# Minibinder contacts on a Methanococcaceae phosphoesterase

This site on a Methanococcaceae phosphoesterase mixes nonpolar leucine, isoleucine and proline side chains with charged groups and exposed strand backbone. A binder has to cover the greasy surface while compensating any polar groups it shields from water. The candidate here is an 88-residue helical minibinder. All structures and binding effects are computed predictions, not measurements.

Target sequence: MIIGILSDTHIPKRADSLPKEIFEYFFDVDLIIHCGDLTSKKVLEDLKKISKIIAVSGNMDNTDFPTEYELLIDNFRIGIIHGNQIHPRGDSLKMKYLCLENNWDILISGHTHIPMIEEIDISENKKILLLNPGSPTVPRYPLKTVMKLKIENKKVDVTLIPIK

Starting binder: MSRRERREAELGEALADAVFEASSIQQLSELLGRLAEEFDMDEEFFEAFFRFARGFVRLSERERFSRQLRREYRRYLRRRRRGGRRRR

Backbone model:
């Protein structure tokens, strides 16, 4: 299963439109996850042309989307939040505890506009994976990014994709 | 835009170019090692760049990439010391 992940698009308030490269990079995904701060429903309408989409509500959104989603894919329990619940902003320790509390193997979040792929070893045979796709439009640091997550045969692989 | 912001934008663009150009983690580590030299990165700047750059390598390849890129940077540091101070 191939998952396209993006967050913090802030359209139209802070950026004009989705980068067209996203439609190319996500052409082969089975699911798209938007981690919040859309802020226009047009963002979802455009992304639905590529694939099924799940969205959580960000702190700048005025929508009825949930603030949290859970998925089970190939025995991986995946939590999805915007990340405005985490204090201080982007704190990995707080994210680790949230995963332990909810029995999540993977946490996908946004809010910081800074991409992250962090593995946390819990025990010799157990890891938590913290993911943040950054922003494809208004990044905090120098690159616009999206993320692709692959889960197949009980294996996880993930990478950031820069937008030129 | 400040001079620092402009330089960071140039580095980001060069990083993206390297990610799309490289056909292997070996080639990517070599290209990024050249960026560390071109931008005259001190250790603090290199570590920030490195932490960001490794996100563009598949998780399964990260440790090998990390060792290779750090090796390239150490080679640059040795050349810089022997080659004088033209870029200091």
């Amino acid at each position: 299963m191939i998952i396209g992940i993006l967050s913090d698009t802030h359209i139209p308030k802070r950026a004009d439109s989705l980068p067209k490269e996203i439609f190319e990079y996500f052409f082969d995904v089975d699911l798209i996850i938007h981690c919040g701060d859309l802020t226009s429903k047009k963002v979802l309408e455009d992304l639905k042309k590529i694939s099924k989409i799940i969205a959580v509500s960000g702190n700048m959104d005025n929508t009825d989307f949930p603030t949290e989603y859970e998925l089970l894919i190939d025995n991986f329990r995946i939590g999805i939040i915007h990340g405005n619940q985490i204090h201080p902003r982007g704190d990995s320790l707080k994210m680790k505890y949230l995963c332990l509390e909810n029995n999540w193997d993977i946490l996908i979040s946004g809010h910081t506009h800074i991409p992250m792929i962090e593995e946390i070893d819990i025990s010799e045979n157990k890891k938590i994976l913290l993911l943040n796709p950054g922003s494809p439009t208004v990044p905090r640091y120098p690159l616009k990014t999206v993320m692709k997550l692959k889960i197949e045969n009980k294996k996880v692989d993930v990478t950031l994709i820069p937008i030129k | 835009m400040s001079r620092r912001e402009r330089r960071e934008a140039e580095l980001g663009e060069a990083l993206a170019d390297a990610v799309f150009e490289a056909s292997s983690i070996q080639q990517l580590s070599e290209l990024l090692g050249r960026l560390a030299e071109e931008f005259d990165m001190d250790e603090e700047f290199f570590e920030a760049f490195f932490r960001f750059a490794r996100g563009f390598v598949r998780l399964s390849e990260r440790e090998r990439f990390s060792r290779q890129l750090r090796r390239e940077y150490r080679r640059y540091l040795r050349r810089r010391r022997r080659g004088g101070r033209r870029r200091r």

Each design is compared with its parent, the best design up to that point. Target residues are labelled as such, and all others belong to the binder.

## Helices 1 and 3 at the nonpolar surface

The first design is D17W/F20W/F52I. In the parent, D17 forms a salt bridge with target K164, F20 lies against target Y25, P162 and K164, and F52 covers target P115 and L143. With these replacements, the complex is predicted to be about as stable as before, so the parent stays. W17 has no lasting partner, W20 meets target Y25, I161 and P162, and I52 touches target Y141 and hydrogen-bonds to it through the backbone. The new contacts may offset the lost salt bridge.

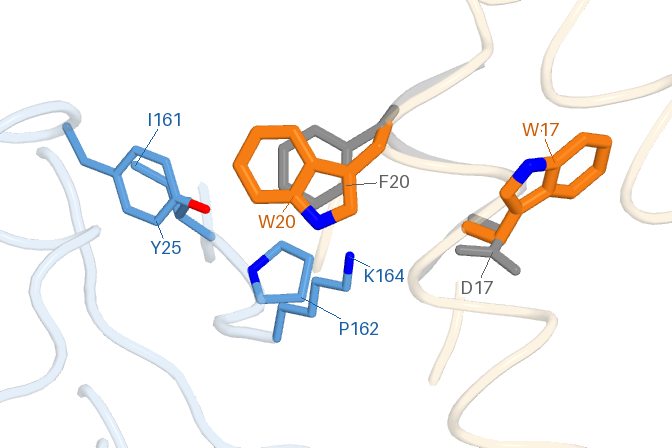
F20W and D17W near target Y25, I161, P162 and K164, with old side chains gray, new ones orange and target residues blue. Each close-up shows one of several predicted models, with close polar atoms joined by dashes; only those that persist from model to model count as bonds in the text.

F56Q replaces a helix 3 ring that sits among target L143, T145, L160, I161 and P162. This variant is predicted to be a far weaker binder and is dropped. It has no reliable placement on the target, probably because a polar amide is a poor substitute for a ring in such nonpolar surroundings.

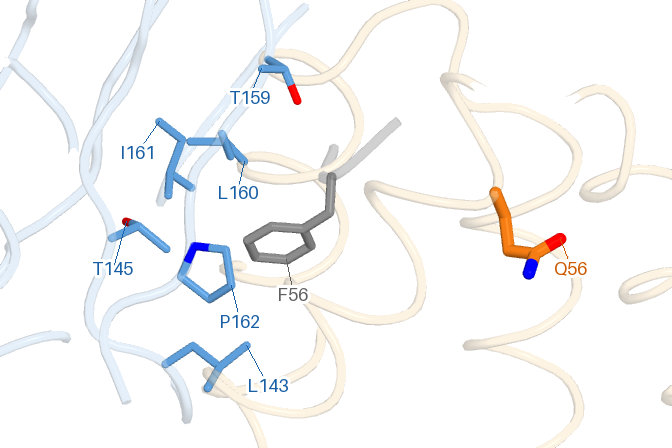
F56Q laid onto the parent's pose, with target L143, T145, L160, I161 and P162.

E13D/F20Q changes helix 1, where E13 grazes target L143 and F20 rests on target Y25, P162 and K164. The variant is a stronger predicted binder than the parent, and both replacements carry forward. D13 lightly contacts target L143 and K164, while Q20 only brushes the ring's former partners. These faint contacts do not explain the gain, and neither replacement can be credited alone.

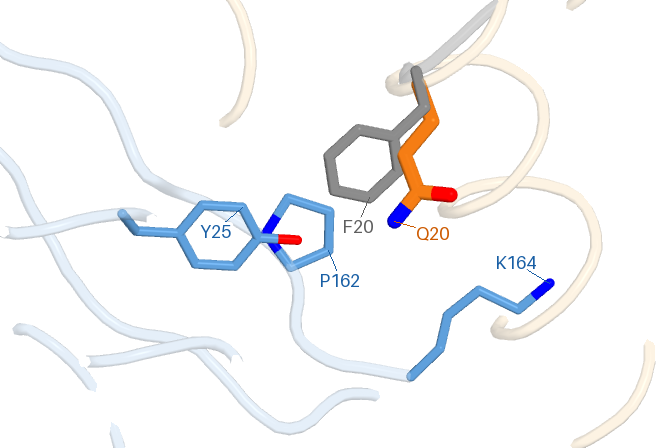
F20Q beside target Y25, P162 and K164.

L15F enlarges a helix 1 residue that leans on target L143. The binder bearing it is expected to engage the target less tightly, so leucine stays. F15 reaches the same target residue, which suggests that the ring adds bulk without finding another partner.

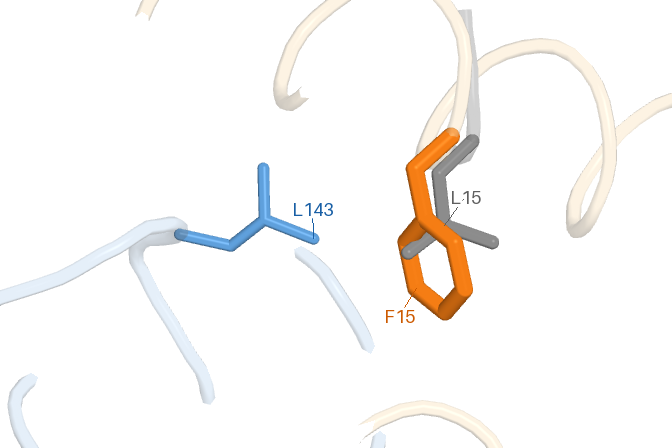
L15F beside target L143.

## The strand contact and its neighboring helices

F52G/R58K/L59V spans helix 3, the following loop and helix 4. F52 covers target P115 and L143, and R58 touches target D157. L59 nestles against target E119, L129 and V158, and its backbone hydrogen-bonds to target D157 and V158. Predicted binding deteriorates sharply, and the parent stays. No dependable bound arrangement emerges. Removing a ring and shortening the leucine could loosen two contact regions at once.

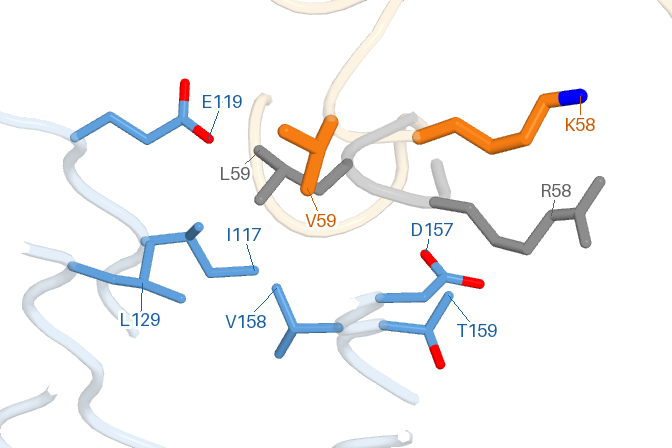
L59V and R58K with target I117, E119, L129, D157, V158 and T159.

L15G/A16V alters neighbors on helix 1, with L15 against target L143 and A16 against target P162 and K164. Judged against the parent, the pair confers greatly diminished predicted binding and is discarded. The binder's position becomes uncertain. Glycine removes a nonpolar contact and may destabilize the helix, although this design cannot separate its effect from that of valine.

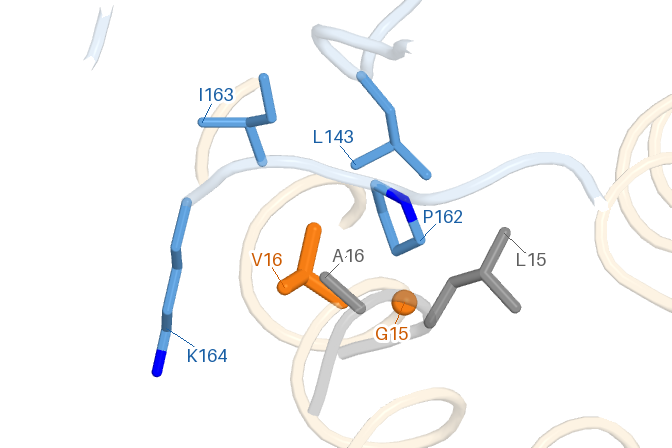
A16V and L15G with target L143, P162, I163 and K164.

R58P replaces the loop arginine lying against target D157. With proline there, the complex is predicted to be more stable, and this design becomes the parent. P58 only skims target D157, V158 and T159. Because proline restricts backbone motion, the benefit may come from holding the loop in a shape that presents L59 and S60 to the target strand.

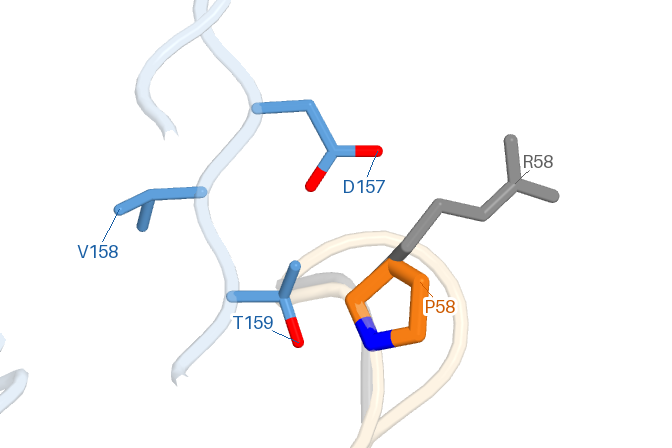
R58P beside target D157, V158 and T159.

D17H/F52E/F56Y changes the salt-bridge partner of target K164, the ring on target P115 and L143, and the ring among target L143, T145 and L160 through P162. The variant is modelled as a far weaker binder and is set aside. H17 scarcely reaches target K164, E52 contacts target Y141, and Y56 retains target L143, L160 and P162. Q20 gains a hydrogen bond to the backbone of target P162, but L15 leaves target L143 and G55 loses its backbone hydrogen bond to target L160. Added polarity at a greasy surface and the missing salt bridge may both contribute.

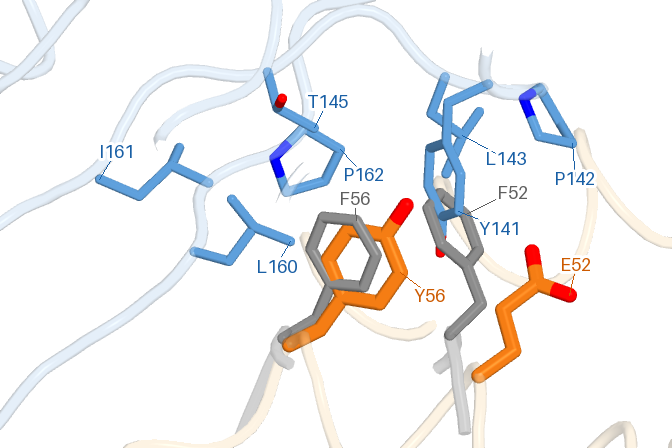
F56Y and F52E with target Y141, L143, T145, L160 and P162.

A16V/F56D/P58L alters A16, now against target L143, P162 and K164, along with F56 in the patch around target L160 and P58 at the fringe of target D157 through T159. This variant is a much weaker predicted binder than the parent, which stays. It cannot be placed with confidence. Burying a carboxylate at position 56 is a plausible cause, consistent with F56Q, though losing the proline may also matter.

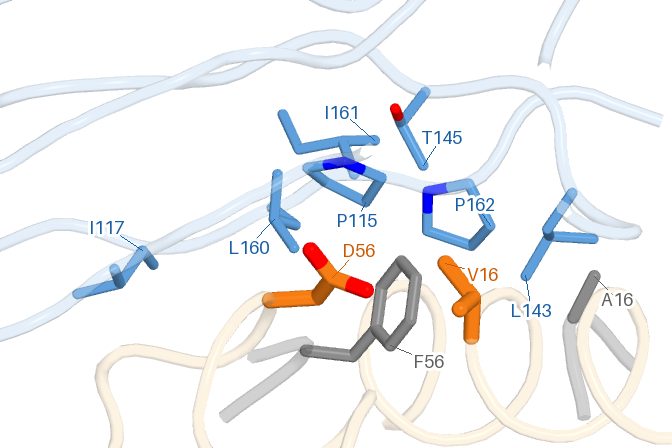
F56D and A16V laid onto the parent's pose, with target L143, T145, L160, I161 and P162.

V19M lengthens a helix 1 side chain that rests on target P162. The binder bearing it is predicted to engage the target far less tightly, and valine is retained. No well-defined complex results, suggesting that the space suits a compact, branched side chain better than a long, flexible one.

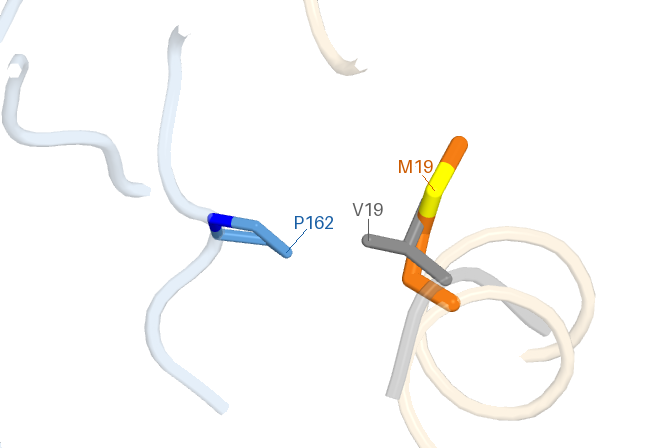
V19M beside target P162.

D13A/L59V/R62A trims three side chains. D13 touches target K164, L59 contacts target I117, E119 and V158 while hydrogen-bonding to the strand, and R62 lies on target I117 and hydrogen-bonds to its backbone. Computed binding deteriorates severely, so none is kept. The bound orientation is unresolved. Both designs containing L59V fare badly, which may reflect valine's shorter reach, but neither isolates it.

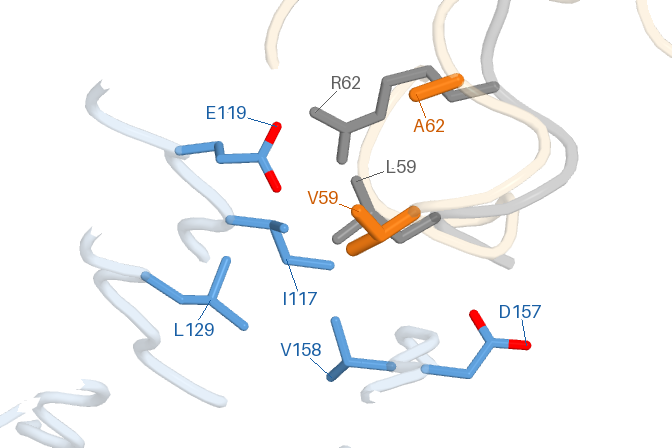
L59V and R62A with target I117, E119, L129, D157 and V158.

## The target's C-terminal tail and adjoining strand

In A16V/S23R/Y73F, only A16 starts with steady contacts, to target L143, P162 and K164. S23 is in a loop and Y73 in helix 4. Against the parent, the set confers improved predicted binding, and all three carry forward. V16 keeps alanine's partners and adds target I163, while R23 and F73 make no lasting target contact. F56 gains target Y141 and P58 settles onto target T159. Meanwhile, L15 loosens from target L143, F52 leaves target P115, and G55 loses its hydrogen bond to target L160. Valine may fill space along the tail, although the other replacements could act through the fold. The earlier losses involving A16V thus probably arise from the accompanying changes.

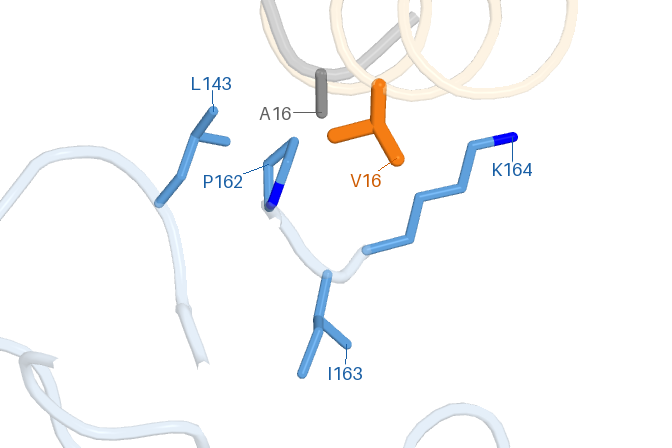
A16V with target L143, P162, I163 and K164.

D13Q/V16F/P58T changes D13 beside target K164, V16 between target L143 and the tail, and P58 on target T159. With these replacements, the complex is expected to be far less stable, and the parent stays. No convincing docked position is found. Phenylalanine may overfill the space that valine occupies, while threonine may relax the loop.

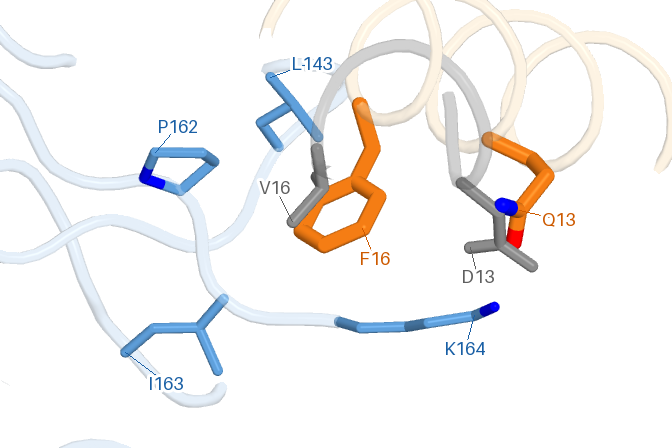
V16F and D13Q with target L143, P162, I163 and K164.

F56M/S60F replaces the ring now touching target Y141, L143, L160 and P162, and the helix 4 serine whose side chain and backbone hydrogen-bond to target D157. The variant is predicted to be a far weaker binder and is not kept. Its binding geometry is uncertain. Methionine lacks the ring's flat face and phenylalanine lacks serine's hydroxyl, so either could be responsible.

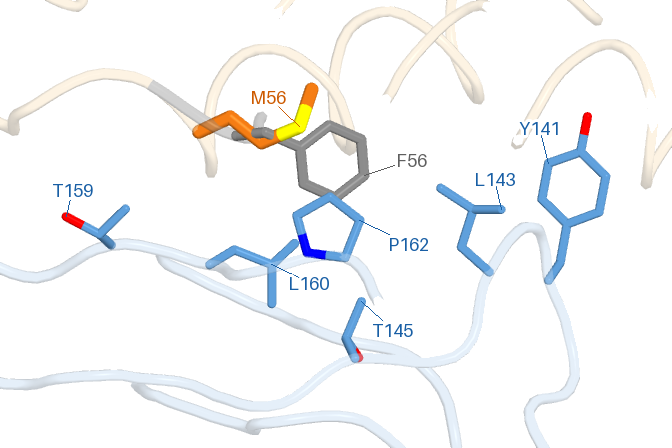
F56M with target Y141, L143, T145, T159, L160 and P162.

D13E/L15F/P58R alters D13 on target K164, L15 in glancing contact with target L143, and P58 on target T159. This variant is a much weaker predicted binder than the parent and is dropped. E13 has no steady partner, F15 meets target L143, and R58 meets target D157. F56 also regains target T145, and R62 regains target I117. The added contacts do not account for the loss, but it agrees with the single replacements that favor leucine at 15 and proline at 58.

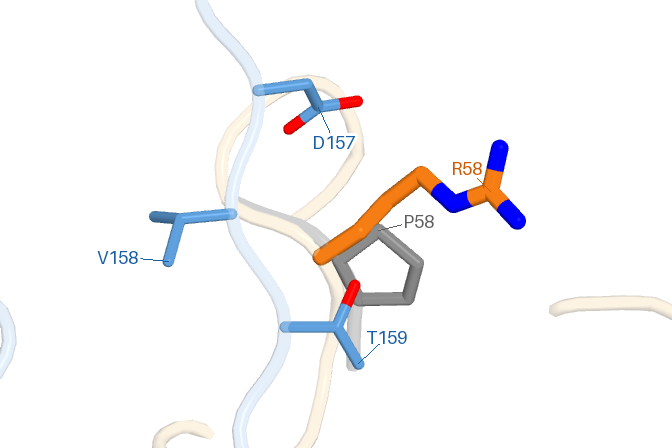
P58R beside target D157, V158 and T159.

## The whole interface

The best design overall is E13D/A16V/F20Q/S23R/R58P/Y73F. It has a confidently modelled interface and is predicted to bind far better than the starting binder.

Final binder: MSRRERREAELGDALVDAVQEARSIQQLSELLGRLAEEFDMDEEFFEAFFRFARGFVPLSERERFSRQLRREFRRYLRRRRRGGRRRR

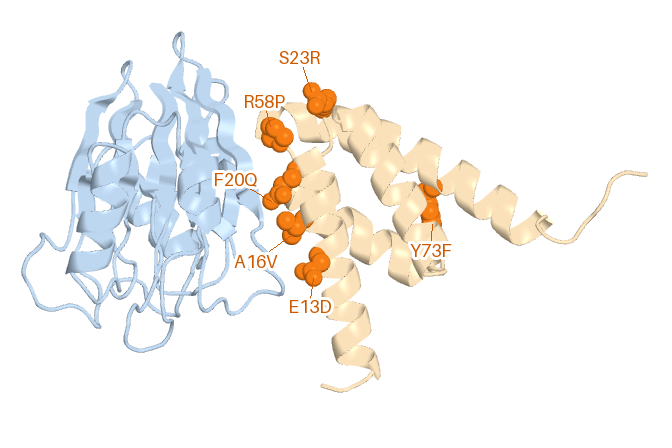
The final complex, with the target pale blue, the binder pale orange and side chains that differ from the start as orange spheres.

The predictions favor a nonpolar center, with F56 against target L143, L160 and P162, and F52 over target Y141 through L143. Beside it, they favor compact valines at 16 and 19 against the target's tail, and leucine over phenylalanine at 15. Polar residues line the rim: D13 and D17 meet target K164, and Q20 hydrogen-bonds to target Y25. Along the target strand, the favored arrangement is a rigid P58 followed by L59 and S60, which supply hydrogen bonds to target D157 and V158.

The clearest changes to avoid, each tested alone, are a polar amide at 56, a longer chain at 19 and a ring at 15. Combined replacements also argue, less directly, against glycine at 15 or 52, a carboxylate at 52 or 56, a ring at 16 or 60, and a shorter side chain at 59.